# An antibody Fv against an archaeal Rpo operon protein

The target is an Rpo operon protein from the Haloarculaceae, a family of salt-loving archaea. The sequence used here may be one domain of it. Its binding site is mostly helical, with a little strand and loop, and mixes hydrophobic side chains with threonines and charged residues.

Target sequence: MEYEAVLDFAYDDSDSAALIEGSVAQEIAEIEGDRTRARLDRDGDTLSITIAAADPVALRAGMTTWTTLVEVAERAGGV

The binder is an antibody Fv, made of heavy-chain (HC) and light-chain (LC) variable domains.

Starting design: VH: QVQLVQSGAEVKKPGASVKVSCKAFGYLFLVAPIHWVRQAPGQGLEWVGWIHPISGDTNYAQKFQGRVTMTRDTSISTAYMELSRLRSDDTAVYYCARQQLHDEALGIWGQGTMVTVSS VL: DIQMTQSPSSVSASVGDRVTIACRASESIDKYLNWYQQRPGKAPQLLIYAADSLESGVPSRFSGSGSGTDFTLTINSLQPEDFATYYCQQNYDTSWTFGGGTKLEIK

A model of the two together, with the target as the first chain:
């Protein structure tokens, strides 16, 4: 895919980052499609979401969607 | 399988307010904006605005700024649009629609709510 | 606001015809252009998103093209169920706008 963005979310500790990672990982299958893919990586206290997209429309949509999913998870988890 | 079900038809007098509801059936209510689009009889589609369910953030077309208020109740997966200071040219079918996650287009539409404003 | 101009406002055609509907934006909207079909008395339905991507379940006789300011919806081999009003809509800007619509009538 021709377009890519990386979203980084930093937390106070690795337990918080792992909680958010686990919550948003459940949504990958519902969000991915032919025009967008996502990969989650965690390095200690930082969750990274790499979004690959076929075009700028799909990239903007993916960045907004994954940012929102992380917000949902943070509110649900008290992070 | 997402479905949007709207409240029933309303008849109002000029100067009154109307509040239309839009109940979502589906697990992704929180993650995508709900838009409101109206259509006066025999006319085209007109975008009113959107509300983002998780944050409550709104964005209104300039024409409706100051007269429209969009809210939601996340516990019952329901979005609302309230239009105040109604006038006869607010007579229209009001649709809610859900923004798609992959492309931001409006893929799921409610059945529409007829709002009639007459003296 | 970005103004969306559709042409023609109406078109008469026969089953089997090829029909082309134009949509022009008042400024560049890249590929942030969607097409909707509305049958009489029904809610709109999404046909095309991102200018040229076909929505799931939409027949392949529908296609979209364009980028920037000039966009086209094409219906190849018109069917009876295609007689409806078609709207373009931009979602490039934070304030969304629809075109005025094109009514496709049976000849």
């Amino acid at each position: 895919m021709e377009y890519e963005a990386v979203l980084d979310f930093a937390y106070d500790d690795s337990d918080s980052a792992a909680l958010i990672e686990g919550s948003v990982a459940q949504e990958i299958a519902e969000i991915e499609g032919d025009r967008t893919r996502a990969r989650l990586d965690r390095d200690g206290d930082t969750l990274s979401i790499t979004i690959a997209a076929a075009d700028p429309v799909a990239l903007r949509a993916g960045m907004t969607t994954w940012t929102t999913l992380v917000e949902v998870a943070e509110r649900a988890g008290g992070v | 399988q997402v479905q949007l079900v709207q409240s029933g038809a309303e008849v109002k007098k000029p100067g009154a307010s109307v509040k239309v509801s839009c109940k979502a059936f589906g697990y992704l209510f929180l993650v995508a904006p709900i838009h409101w689009v109206r259509q006066a009889p025999g006319q085209g589609l007109e975008w009113v605005g959107w509300i983002h369910p998780i944050s409550g953030d709104t964005n209104y077309a300039q024409k409706f700024q100051g007269r429209v208020t969009m809210t939601r109740d996340t516990s019952i997966s329901t979005a609302y649009m309230e239009l105040s200071r109604l006038r006869s040219d607010d007579t229209a079918v009001y649709y809610c629609a859900r923004q798609q996650l992959h492309d931001e287009a409006l893929g799921i539409w409610g059945q529409g709510t007829m709002v009639t404003v007459s003296s | 606001d970005i103004q969306m101009t559709q042409s023609p406002s109406s078109v008469s055609a026969s089953v089997g015809d090829r029909v082309t509907i134009a949509c022009r934006a008042s400024e560049s909207i890249d590929k942030y252009l969607n097409w909707y079909q509305q049958r009489p008395g029904k809610a709109p339905q999404l046909l095309i998103y991102a200018a040229d991507s076909l929505e799931s379940g939409v027949p392949s006789r529908f296609s979209g093209s364009g980028s920037g300011t000039d966009f086209t919806l094409t219906i190849n081999s018109l069917q009876p169920e295609d007689f409806a009003t078609y709207y373009c809509q931009q979602n490039y800007d934070t304030s969304w706008t629809f075109g005025g619509g094109t009514k496709l009538e049976i000849k």

Binder residues carry HC or LC, and unprefixed residues belong to the target. Numbering runs sequentially along each chain. Each variant is built from and compared with the reference, the best design so far. Binding has not been measured: all structures and outcomes here are computed predictions.

## CDR-L1 and CDR-H3

Here LC Tyr32Leu sharply lowers predicted binding. The tyrosine, in CDR-L1, rests against Val57 and Arg60 and hydrogen-bonds to the backbone of Pro56. The leucine variant cannot be placed reliably on the target, so its contacts are unknown. A smaller, branched side chain may be a poor substitute for a flat ring. The starting design remains the reference.

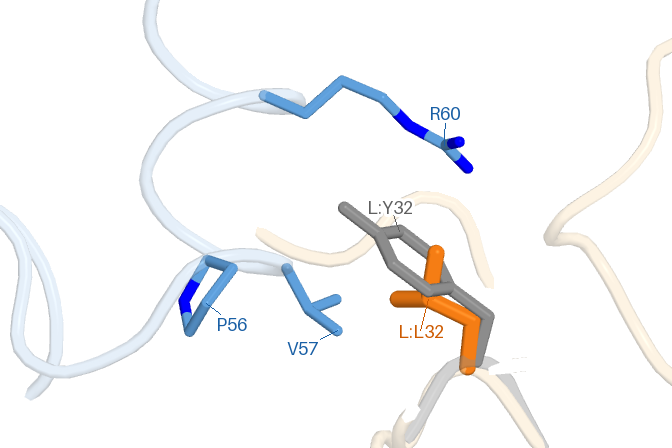
LC Tyr32Leu is laid onto the earlier design's pose beside Pro56, Val57 and Arg60, with the old side chain gray, the new one orange and target residues blue. Dashes in these pictures mark polar contacts in a single prediction; some don't hold up in repeat predictions, and the text doesn't count them.

When HC His102Asn is introduced into the reference, modelled binding improves. At this CDR-H3 position, both residues hydrogen-bond through the side chain to the Ile31 backbone and through their own backbone to Arg35. The contacts therefore do not explain the gain, though the smaller amide may fit more comfortably. This variant becomes the reference.

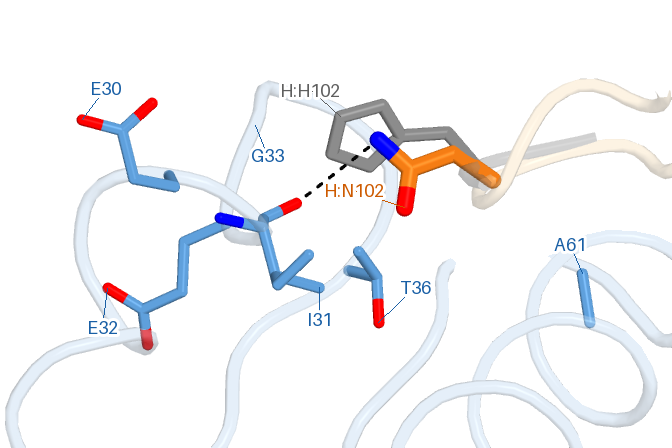
HC His102Asn is shown with Glu30, Ile31, Glu32 and Thr36.

The LC Tyr32Phe variant seems, by prediction, to bind more strongly than the reference. Removing the hydroxyl ends the hydrogen bond to Pro56, but the ring now lies against that proline as well as Val57 and Arg60. Together with the leucine result, this suggests that the aromatic ring is what matters. A partly buried hydroxyl can cost more in lost hydration than its hydrogen bond repays. The substitution is kept.

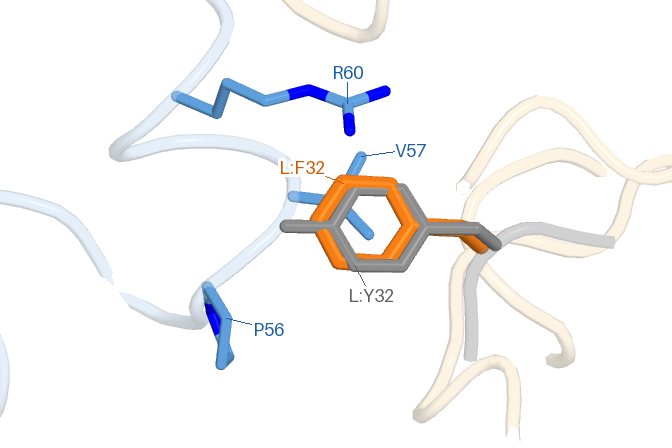
LC Tyr32Phe is shown beside Pro56, Val57 and Arg60.

## CDR-H2 and the helix around Val72

In the modelled complex, the HC Ile54Val variant binds about as favorably as the reference. Valine, like isoleucine, sits against Glu71, Val72 and Arg75, and its backbone still hydrogen-bonds to Arg75. The extra carbon of isoleucine apparently adds little at this CDR-H2 position. With no clear gain, the reference keeps HC Ile54.

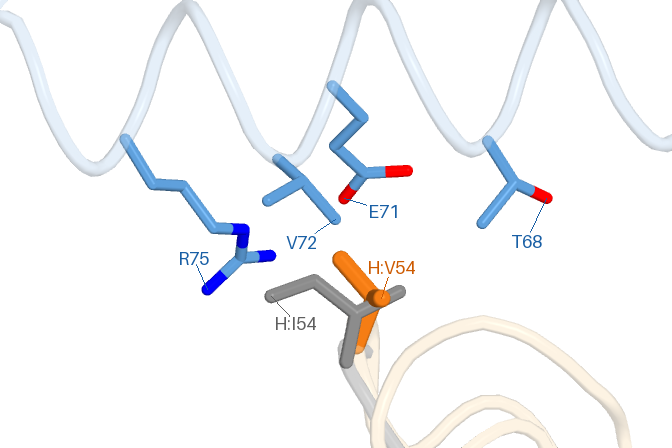
HC Ile54Val is shown with Thr68, Glu71, Val72 and Arg75.

When HC Ile54Tyr and LC Asp30Thr are introduced together, the predicted complex is weaker. The tyrosine still meets Glu71 and Val72 but loses both packing and the backbone hydrogen bond with Arg75, while HC His52 loses its hydrogen bond to Thr68. In CDR-L1, LC Asp30 only grazes Pro56, and the threonine makes no lasting contact. The bulky ring may displace CDR-H2, but neither substitution is tested alone. Neither is kept.

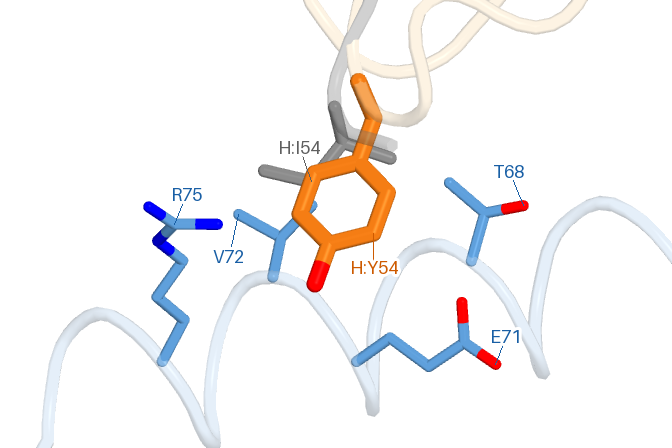
HC Ile54Tyr is shown with Thr68, Glu71, Val72 and Arg75.

## CDR-H3 between Ile31 and Arg60

HC Asn102Asp is a predicted loss for binding. The backbone hydrogen bond to Arg35 survives, but the side-chain bond to the Ile31 backbone disappears. Aspartate has nearly the shape of asparagine but cannot donate a hydrogen bond to a carbonyl, which probably explains the loss. Its charge may also sit poorly near Glu30 and Glu32. HC Asn102 stays.

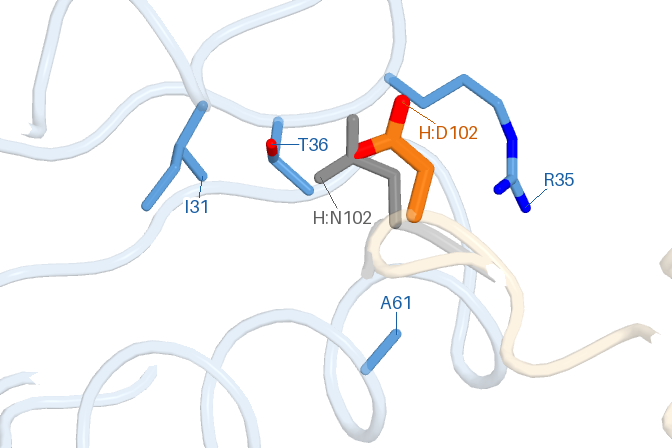
HC Asn102Asp is shown with Ile31, Arg35, Thr36 and Ala61.

Here HC Leu101Tyr with HC Glu104Tyr greatly lowers computed binding. HC Tyr101 retains the leucine's packing and backbone hydrogen bond with Thr65, leans on Glu30 and Ile31, and hydrogen-bonds to Glu30. HC Glu104 touches Ala61 and forms a salt bridge with Arg60, whereas its replacement contacts Arg60, Ala61 and Thr64 and hydrogen-bonds to Thr64. Elsewhere, HC Leu28 reaches Glu27 and Glu30, and HC Asn102 trades its Arg35 bond for one to Thr36.

Added contacts need not mean a better interface. The lost salt bridge and crowding by two rings are both plausible causes, which this variant cannot separate. The reference is unchanged.

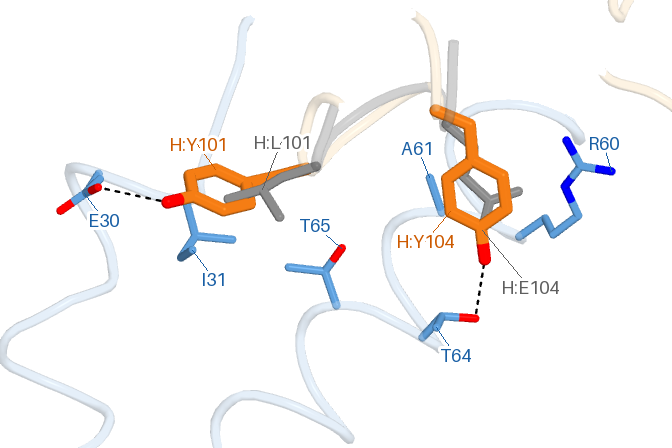
HC Leu101Tyr and HC Glu104Tyr are shown with Glu30, Ile31, Arg60, Ala61, Thr64 and Thr65.

When HC Asn102Arg and LC Phe32Tyr are introduced into the reference, predicted binding is weakened. The arginine hydrogen-bonds to the backbones of Glu30 and Glu32 as well as Ile31, but the bond to Arg35 is gone. HC Leu101 gains contact with Ile31. The restored tyrosine again hydrogen-bonds to Pro56 instead of packing against it. Since that reverses an earlier gain, the arginine's own effect is uncertain. Both substitutions are dropped.

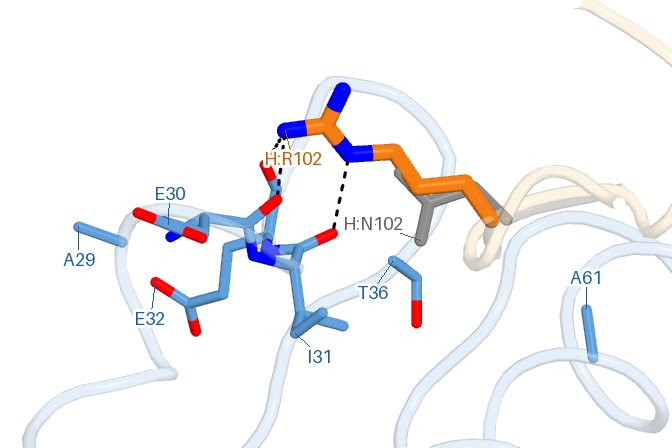
HC Asn102Arg is shown with Glu30, Ile31, Glu32 and Thr36.

## The light chain beside Arg60 and Arg35

It seems that the LC Tyr92Asp variant, as modelled, binds about as strongly as the reference. This CDR-L3 residue hydrogen-bonds to Arg60 through its backbone, which aspartate supplies equally well. The new negative charge forms no salt bridge with the arginine. LC Tyr92 stays.

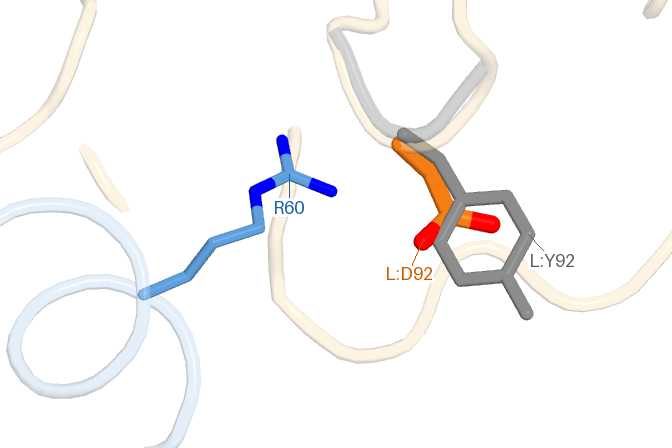
LC Tyr92Asp is shown beside Arg60.

In the computed complex, the LC Tyr92Val variant binds about as favorably as the reference. The backbone bond to Arg60 again persists. Aromatic, acidic and small hydrophobic side chains all perform similarly, suggesting that the main chain does the work here. The reference is unchanged.

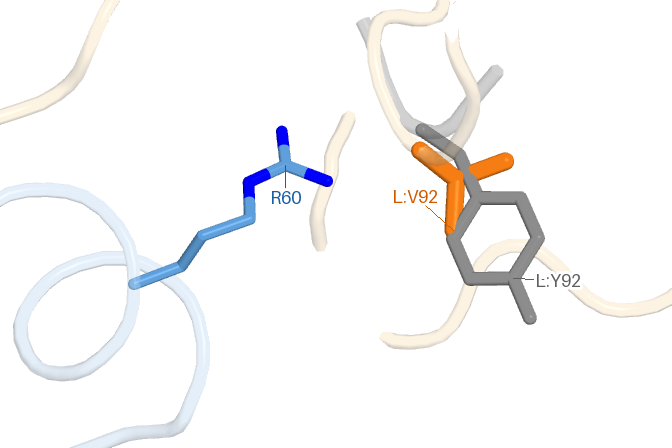
LC Tyr92Val is shown beside Arg60.

When LC Tyr49Trp is introduced, the complex is expected to be weaker. Either ring at this framework position rests against Arg35, but with tryptophan, HC Asn102 loses its backbone hydrogen bond to that arginine. The larger indole may nudge Arg35 away from its heavy-chain partner. The tyrosine is retained.

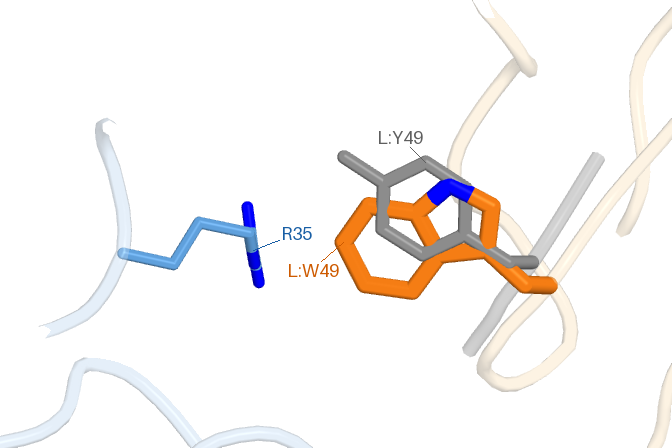
LC Tyr49Trp is shown beside Arg35.

## CDR-H2 and CDR-L3 along the Arg60 helix

HC His52Lys with LC Asn91Thr is a predicted gain for binding. The histidine in CDR-H2 contacts and hydrogen-bonds to Thr68, whereas the lysine only brushes Thr64. In CDR-L3, threonine preserves the asparagine's backbone bond to Arg60. HC Leu101 gains packing with Ile31, and HC Glu104 loses it with Ala61. These contacts offer no clear explanation, and neither substitution can be credited alone. Both enter the reference.

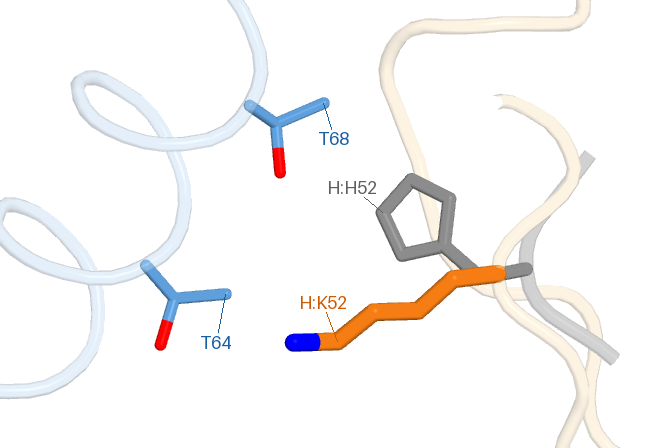
HC His52Lys is shown with Thr64 and Thr68.

Here LC Thr91Trp lowers modelled binding by a wide margin. Tryptophan keeps the backbone bond to Arg60 and adds packing against Val57 and Arg60. New hydrogen bonds also join HC Glu104 to Thr64 and LC Ser53 to Arg35. However, HC Leu30 leaves Val72, and HC Leu101 loses its packing with Ile31 and Thr65. The large ring may act as a wedge that shifts the heavy chain. LC Thr91 stays.

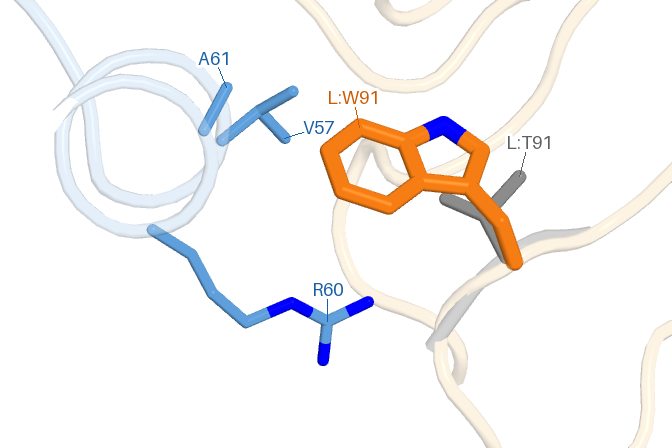
LC Thr91Trp is shown with Val57, Arg60 and Ala61.

## CDR-H1 and CDR-L2 at the target's valines

When HC Leu30Tyr is introduced into the reference, computed binding weakens. Both side chains reach Val72 from CDR-H1, so the contacts leave the difference unexplained. Leucine may simply match this hydrophobic spot better than a longer, polar-tipped ring does, and it is retained.

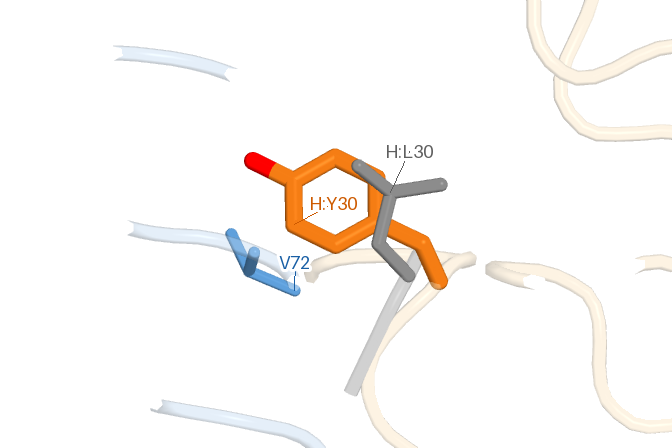
HC Leu30Tyr is shown beside Val72.

The LC Ala50Arg variant seems, by prediction, to bind far less strongly than the reference. The alanine, in CDR-L2, sits against Val57, while the arginine variant yields no dependable arrangement of the complex. A long, charged side chain may lack room here, and nearby Arg35 could repel it. LC Ala50 stays.

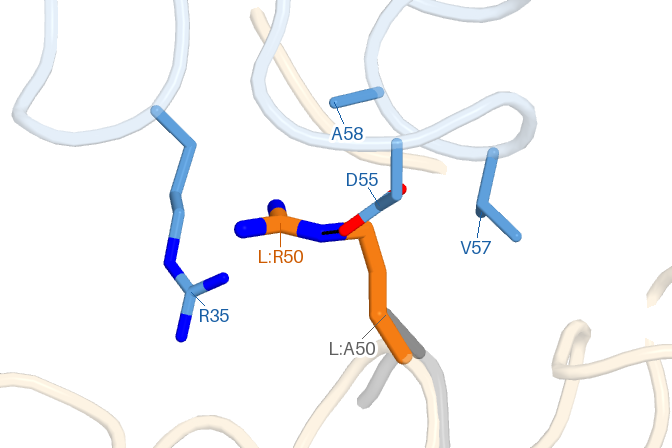
LC Ala50Arg is shown with Arg35, Asp55, Val57 and Ala58.

## The whole interface

The best design carries HC His52Lys, HC His102Asn, LC Tyr32Phe and LC Asn91Thr. It is predicted to bind far better than the starting design, and its interface is modelled with confidence.

Final design: VH: QVQLVQSGAEVKKPGASVKVSCKAFGYLFLVAPIHWVRQAPGQGLEWVGWIKPISGDTNYAQKFQGRVTMTRDTSISTAYMELSRLRSDDTAVYYCARQQLNDEALGIWGQGTMVTVSS VL: DIQMTQSPSSVSASVGDRVTIACRASESIDKFLNWYQQRPGKAPQLLIYAADSLESGVPSRFSGSGSGTDFTLTINSLQPEDFATYYCQQTYDTSWTFGGGTKLEIK

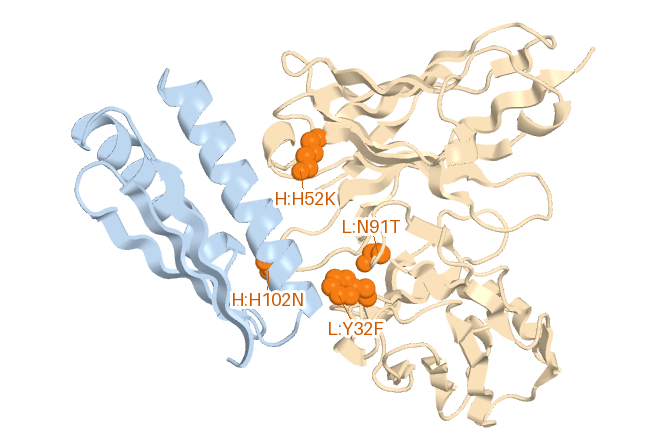
The final complex is shown with the target pale blue, the binder pale orange and the side chains that differ from the start as orange spheres.

Around Pro56, Val57 and Arg60, the predictions favor an aromatic ring without a hydroxyl at LC 32, a small residue at LC 50 and a compact one at LC 91. Arg60 is held by the backbones of LC 91 and LC 92, the latter tolerating varied side chains, and by a salt bridge from HC Glu104, which looks worth keeping although it is never changed alone. Near Ile31 and Arg35, they favor a compact, neutral hydrogen-bond donor at HC 102 and tyrosine over tryptophan at LC 49.

Aliphatic side chains supply the remaining packing: HC Leu101 on Ile31 and Thr65, HC Val31 on Leu69, and HC Leu30 with isoleucine or valine at HC 54 around Val72. HC Lys52 is supported only in partnership with LC Thr91.

The predictions argue against losing the ring at LC 32, putting aspartate at HC 102 or arginine at LC 50, and adding bulky aromatics where smaller residues already fit, even when the larger side chain makes new contacts.